# A nanobody against the helical face of an ABM domain protein

The surface covered by this nanobody was a largely helical face of a bacterial ABM domain-containing protein. It combined exposed phenylalanines and small residues, which leave room for bulky side chains, with hydroxyl and charged groups able to form hydrogen bonds.

Target sequence: MILRVVHGAVPPEKKKAYVDFINTTLAPAIRKMPGCHFIYVAECVEKCHEHEVIYVSGWDSEEQCEAMDKTSIYQGAAVSAKSFYTHRYHDGALHIHYKTFAALE

Starting nanobody: QVQLAESGGGLVQPGGSLRLSCSASGGFGGIYNVGWYRQAPGKQRELVASIYLGKVPSTNYADSVKGRFTISRDNVEKRVYLEMNNLKPEDTAVYYCNAFDLAGEYWGQGTQVTVSS

Folding the sequences together gives this model.
Amino acid sequence: MILRVVHGAVPPEKKKAYVDFINTTLAPAIRKMPGCHFIYVAECVEKCHEHEVIYVSGWDSEEQCEAMDKTSIYQGAAVSAKSFYTHRYHDGALHIHYKTFAALE
Amino acid sequence: QVQLAESGGGLVQPGGSLRLSCSASGGFGGIYNVGWYRQAPGKQRELVASIYLGKVPSTNYADSVKGRFTISRDNVEKRVYLEMNNLKPEDTAVYYCNAFDLAGEYWGQGTQVTVSS
């Protein structure tokens, strides 16, 4: 399984709009893509890190993530997503893909 | 098929103000994002401002226009505005309205803004 991760900062004043956007636009668009198994988007619960959010989705392959990136549906949602983030914590990358080596069911 | 139309461009002196307007055929129902882009001669098109049109709206601005430009939505007139204050010669460009719905991306034909004495 491939994990697609975005770790970023959303200002507190944009948090409600970010949650609305995720629930109505971004997450539904991604979740129905071929090969997507799950999406979790969460805010940090640690003090002094409340501005931090994490997106994690699970995929059958990196090729299916790349296919999603080329869709007009995702590209439109990605343009809107940019308006919420002050930055991402992956050194300039928009997202990072991880190959899983442990899964417990 | 959404058609976007811009208005409000023109010639203005440095330090002046203009308000651009964007309308969408059939209104903005289903449109979740509207952006204003600009393109000066010999330069690439750049984002100026955008607004998320969800239940809780959110705005975004290019650093070069923060504090001078304001993007807003008027639900009564069904328009999105770009209010431009303290205009500078470097703001001279063609300004384009851009929008997204779940079916695609749409562009207006553009409106000229010229800041010159």

All structures and all shifts in binding were computed, and none was checked by experiment. Numbering runs sequentially along each chain, without an antibody scheme. Each round changed the nanobody and compared it with the baseline, the best design up to that point.

## CDR1 and CDR2 against the helices

Round 1 tested Y32Q+G54N. In CDR1, Y32 lay against target T25, G76, A77 and S80 and hydrogen-bonded to the backbone of G76 and A77. In CDR2, G54 only grazed target D20. The variant was a far poorer predicted binder and could not be placed reliably. Losing the broad ring was a plausible cause, though G54N may have contributed.

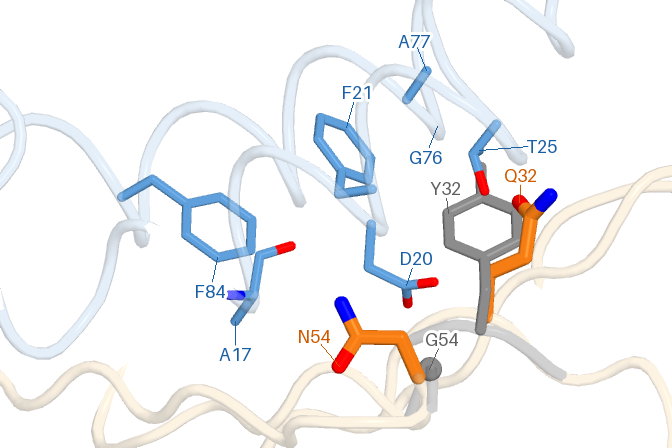
Y32Q+G54N laid onto the baseline pose near target D20, T25, G76 and A77, with old side chains gray, new ones orange and target residues blue. The close-ups each come from a single predicted structure, whose polar contacts are dashed; only those that persist from model to model count as bonds in the text.

Round 2 made the CDR2 changes Y52H+S58P. Y52 touched target D20, F21 and F84 and hydrogen-bonded to D20, T24 and the F21 backbone, while S58 rested against target F84. Predicted affinity was much lower, with no dependable binding mode. Histidine's shorter reach or proline's constraint on the backbone could have been responsible.

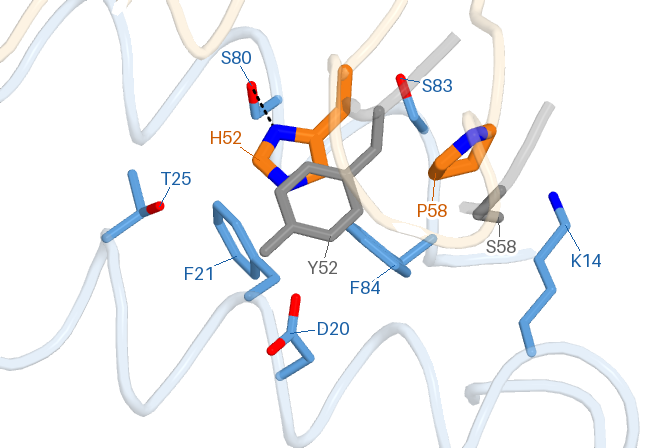
Y52H+S58P near target K14, D20, F21 and F84.

Round 3 changed the same tyrosine alone, with Y52L, at its site beside target F21 and F84. The design ranked far lower and found no convincing pose. Hydrophobicity was apparently not enough, since leucine lacks both a flat ring and a hydrogen-bonding group.

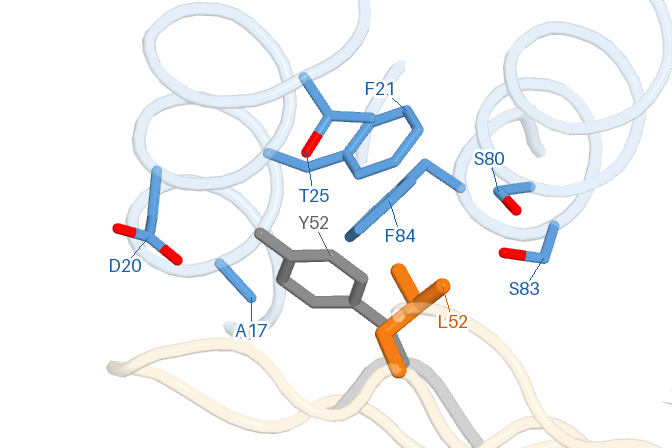
Y52L near target D20, F21, T25 and F84.

## CDR3 and the flanks of CDR2

In round 4, F100G removed a CDR3 ring that sat against target G76 and V79. The modelled interface deteriorated. Glycine hardly reached either residue. Binder N33 and E105 picked up contact with V79, and N60 bonded to the target S83 backbone, but Y52 lost its bond to target T24 and S58 left F84. The rearrangement probably could not replace the ring's cover over the helix.

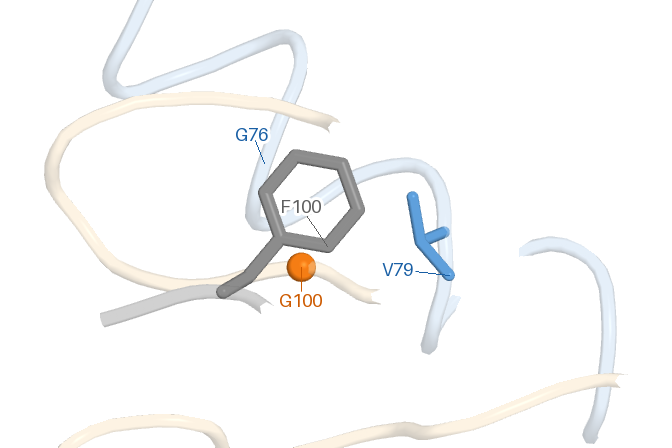
F100G beside target G76 and V79.

Round 5 combined S50H+T59E in CDR2. S50 brushed target S83, and the backbone of T59 hydrogen-bonded to target K14. The pair underperformed badly in silico, leaving the pose uncertain. Histidine may have crowded a tight spot, but the contacts did not establish a cause.

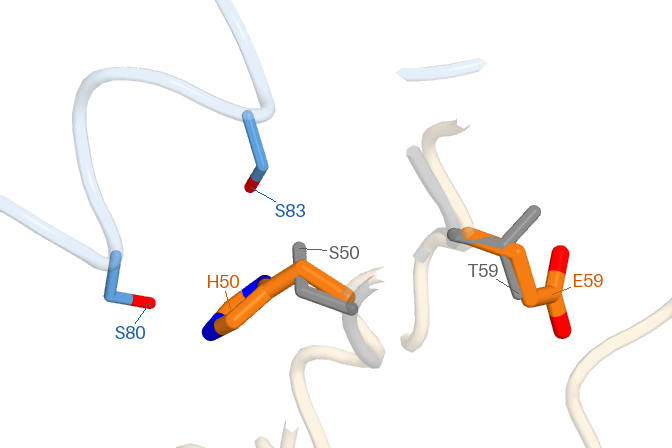
S50H+T59E laid onto the baseline pose, near target S80 and S83.

Y52K+S58R, in round 6, put positive charges at two positions that touched target F84. Predicted affinity was far lower, and no trustworthy pose emerged. Flexible, charged chains probably suited this aromatic patch poorly, and nearby target K14 may have repelled them.

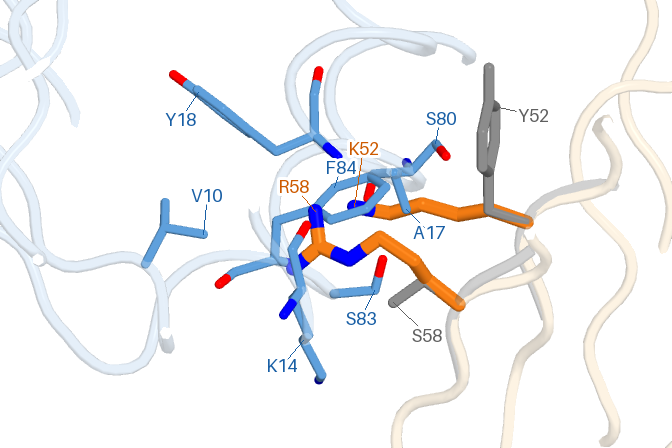
Y52K+S58R laid onto the baseline pose, near target K14, A17 and F84.

## Position 32 and the CDR2 loop

Round 7 tried Y32M alone, replacing the ring that lay over target G76 and A77. This was a much poorer predicted binder, without a settled pose. Methionine kept hydrophobic bulk, so tyrosine's flat shape, its backbone-binding hydroxyl or both seemed to matter.

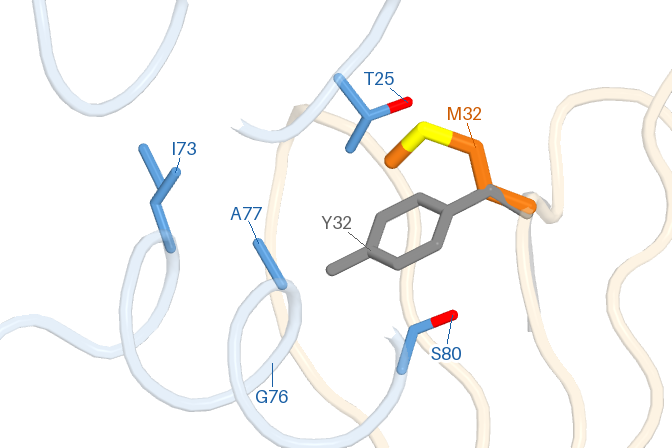
Y32M near target T25, G76, A77 and S80.

Round 8 introduced K55E+S58Y. K55 leaned on target D20 and bonded to it through its own backbone, and S58 adjoined target F84. The variant ranked far lower and had no reliable placement. Glutamate could have been repelled by D20, or tyrosine could have been too large for the serine's site.

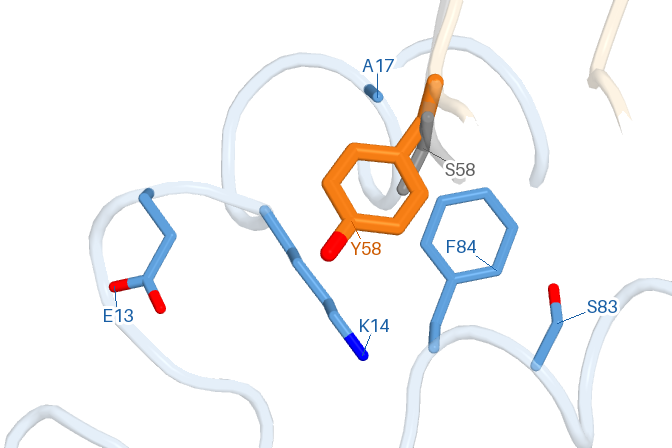
S58Y near target K14, A17, S83 and F84.

Round 9 returned to the binder's contacts with target F21 and F84 through Y52V+S58R. The modelled interface deteriorated severely, and no pose was credible. Valine probably could not span the tyrosine's site, although arginine's share of the damage was unknown.

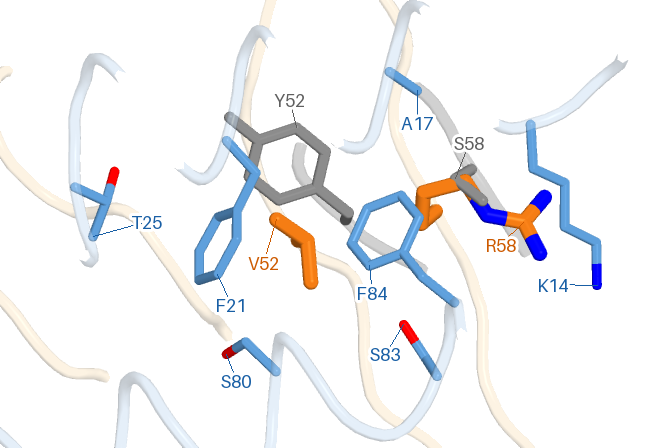
Y52V+S58R near target K14, F21, S83 and F84.

In round 10, K55S shortened the lysine beside target D20. Predicted affinity was about the same, and the baseline stayed. Serine kept only a faint contact with D20, which suggested that the lysine's interactions there had contributed little.

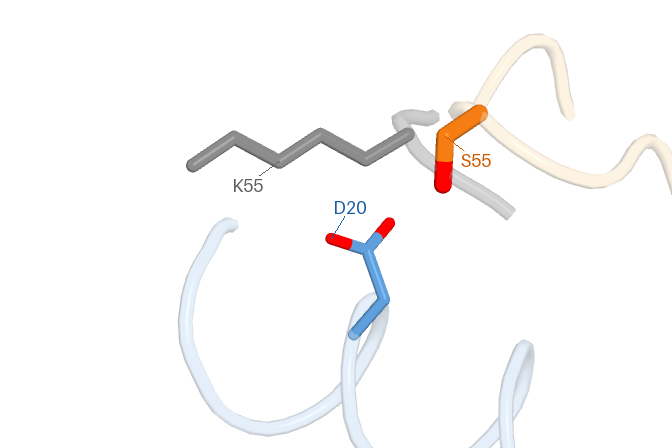
K55S beside target D20.

Round 11 added a side chain with G54L, where glycine had just skimmed target D20. The design underperformed in silico. Leucine made only marginal contact with target T25. Binder K55 exchanged its backbone bond for a salt bridge to D20, S58 bonded to target K14, and Y52 reached target S80 while losing its bonds to D20 and the F21 backbone. These mixed shifts gave no clear explanation, though the loop may have needed glycine's flexibility.

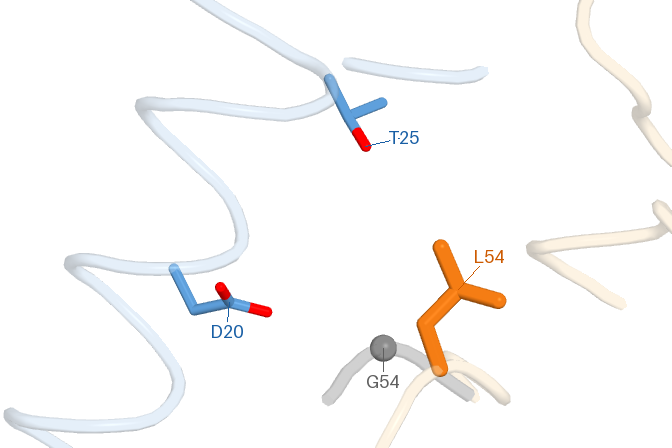
G54L near target D20 and T25.

## Along the helix carrying target G76 and S80

Round 12 paired S58Y+F100Q, altering the serine next to target F84 and the ring over target G76 and V79. It ranked far lower, with no well-defined pose. Crowding at 58 and loss of nonpolar cover at 100 were both plausible reasons.

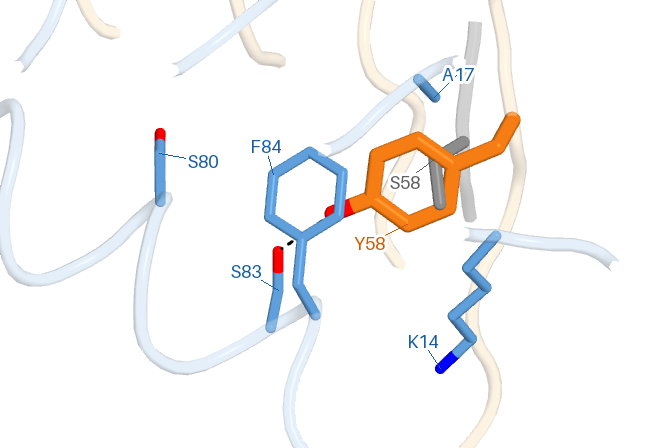
S58Y near target K14, S80, S83 and F84.

N33K, in round 13, replaced a CDR1 asparagine that touched target S80 and hydrogen-bonded to it. The result was a far poorer predicted binder that could not be positioned with confidence. A short, neutral amide probably fitted this close approach better than a long, charged chain.

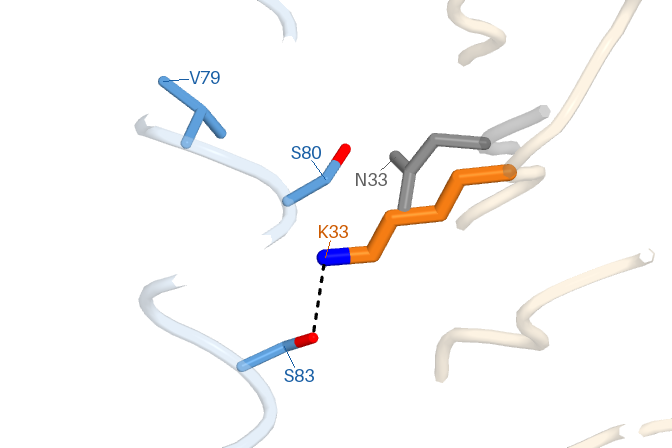
N33K near target V79, S80 and S83.

Round 14 tested L102W+E105Q in CDR3. L102 only brushed target T25 and I73, and E105 had no lasting contact. The pair outperformed the baseline in silico and was carried forward. W102 settled against target T25, A29 and I73, while Q105 grazed target S72 and Q75.

Binder Y52 also shifted, giving up its bonds to target D20 and the F21 backbone for a bond to T25 and contact with T25 and S80. N33 lost its close packing against S80. The indole probably filled a nonpolar patch that leucine had scarcely reached, but neither change was tested alone.

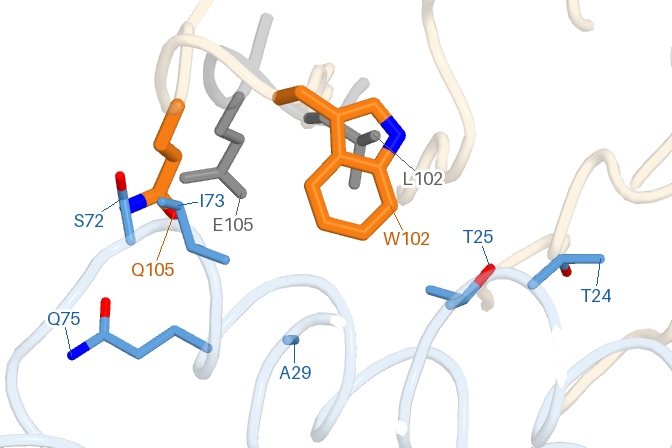
L102W+E105Q near target T25, A29, S72, I73 and Q75.

## The ring positions in CDR1 and CDR2

Round 15 applied Y52F+S58Y to the new baseline. Here Y52 touched target F21, T25, S80 and F84 and bonded to T24 and T25. S58 bonded to target K14 and S83 and touched F84. Predicted affinity was much lower, with no secure pose. Phenylalanine lacked the hydroxyl and tyrosine probably overfilled position 58, so either could have been decisive.

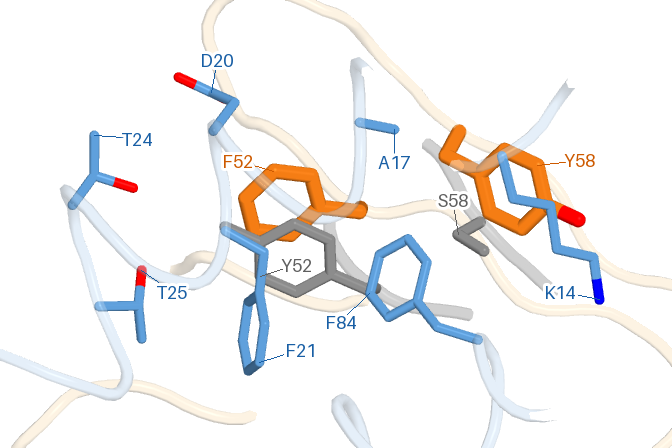
Y52F+S58Y near target K14, F21, T24, T25 and F84.

Round 16 exchanged rings with Y32W+W102H. Y32 rested on target T25 and G76 and bonded to the backbone of I73 and A77, while W102 covered target T25, A29 and I73. The modelled interface deteriorated sharply. W32 touched T25, G76 and A77 but made no backbone bonds, and H102 retained only I73. Binder Y52 left T25 and S80 and regained its earlier bonds to target D20 and F21, and K55 bonded to D20 again. Lost anchoring at 32 and reduced cover at 102 may both have counted.

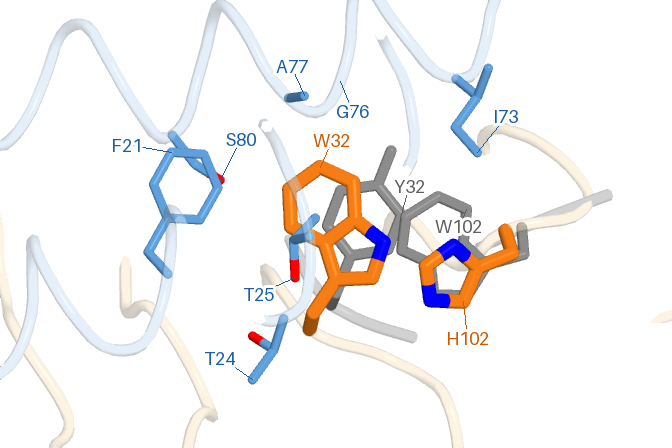
Y32W+W102H near target T25, I73, G76 and A77.

Round 17 made the single change Y52W, where tyrosine touched target F21, T25, S80 and F84 and bonded to T24 and T25. It was a better predicted binder and became the baseline. W52 lay against target D20, F21, S80 and F84 and kept a hydrogen bond to T25, though not to T24. The indole probably offered a broader face to the phenylalanines while still supplying a donor.

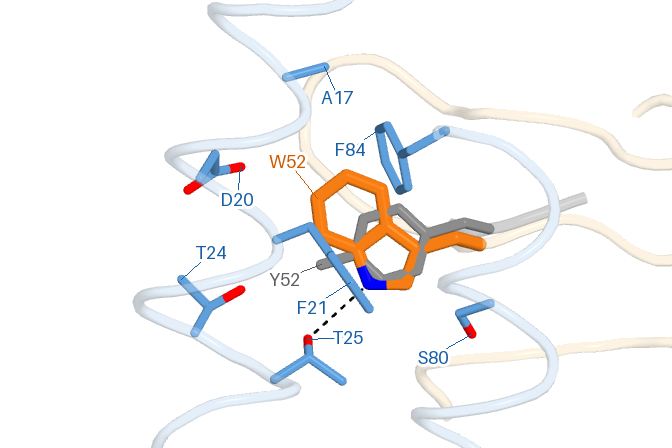
Y52W near target D20, F21, T25, S80 and F84.

Round 18 tried Y32F+S58G. Y32 touched target T25 and G76 and bonded to the I73 backbone, while S58 bonded to target K14 and S83 and adjoined F84. The variant ranked far lower. The nanobody shifted on the target, leaving F32 in faint contact with F84, G58 without a steady partner and framework N60 away from S83. Each change removed a hydroxyl, and those groups may have held the pose in register.

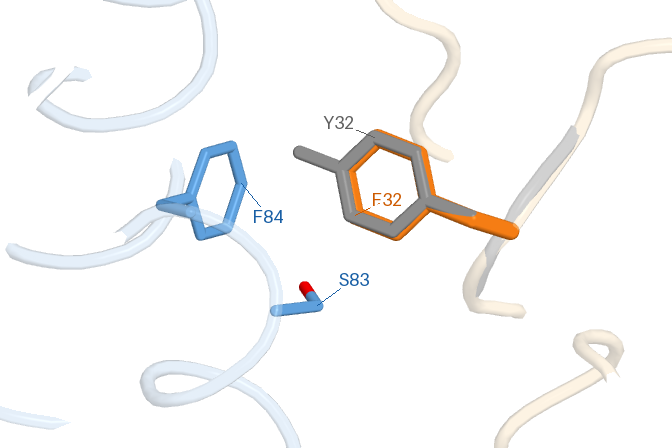
Y32F near target S83 and F84, with the old binder laid onto the new pose.

In round 19, W52N replaced the indole that spanned target D20, F21, S80 and F84 and bonded to T25. The design underperformed greatly in silico and had no believable pose. Asparagine could still donate a hydrogen bond, so the missing aromatic surface was the likelier cause.

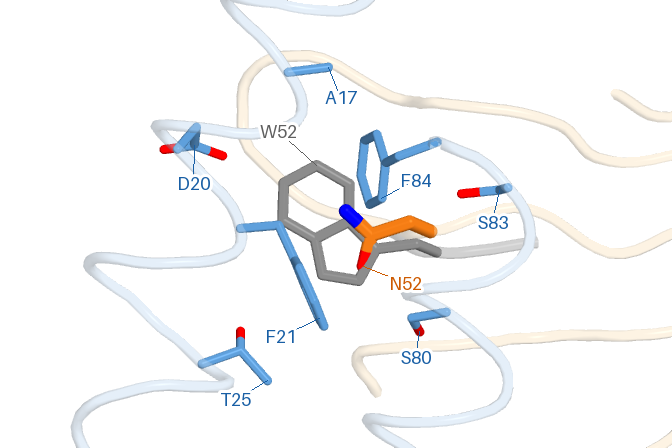
W52N near target F21, T25, S80 and F84.

## The whole interface

The best design came from round 17 and carried Y52W+L102W+E105Q. It was a far better predicted binder than the starting nanobody, although its modelled interface was only moderately confident.

Final nanobody: QVQLAESGGGLVQPGGSLRLSCSASGGFGGIYNVGWYRQAPGKQRELVASIWLGKVPSTNYADSVKGRFTISRDNVEKRVYLEMNNLKPEDTAVYYCNAFDWAGQYWGQGTQVTVSS

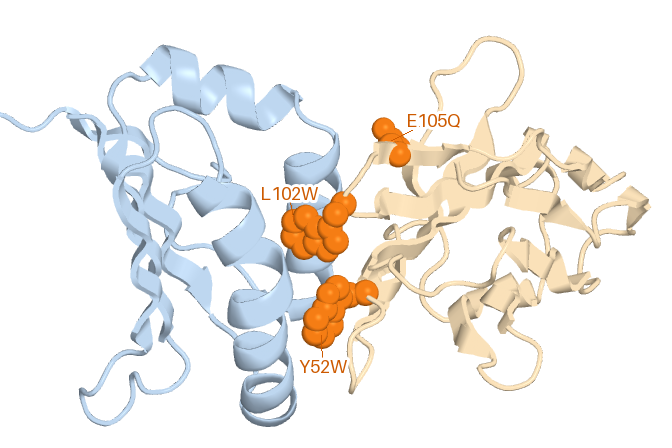
The final complex, with the target pale blue, the binder pale orange and side chains that differ from the start as orange spheres.

The predictions favored broad rings laid against the helices and held by short polar contacts. Binder position 52 did best with a large aromatic carrying a hydrogen-bond donor, tryptophan ahead of tyrosine, facing target F21 and F84. Position 32 favored tyrosine, with its ring over target G76 and a bond to the helix backbone. In CDR3, the preferred design kept F100 against target S72, Q75 and G76 and placed W102 over T25, A29 and I73, although W102 was never separated from Q105.

Around the rings, the predictions favored small, neutral polar residues: binder N33 at target S80, and S58 at target K14, S83 and F84. The evidence for S58 was indirect, because it was only changed in pairs. Framework N60 touched target K82 and S83 but went untested, and position 55 tolerated serine.

By these predictions, the changes to avoid were non-aromatic side chains at 32 or 52, loss of the ring at 100, lysine at 33 and leucine at 54, with bulky replacements at 58 also suspect.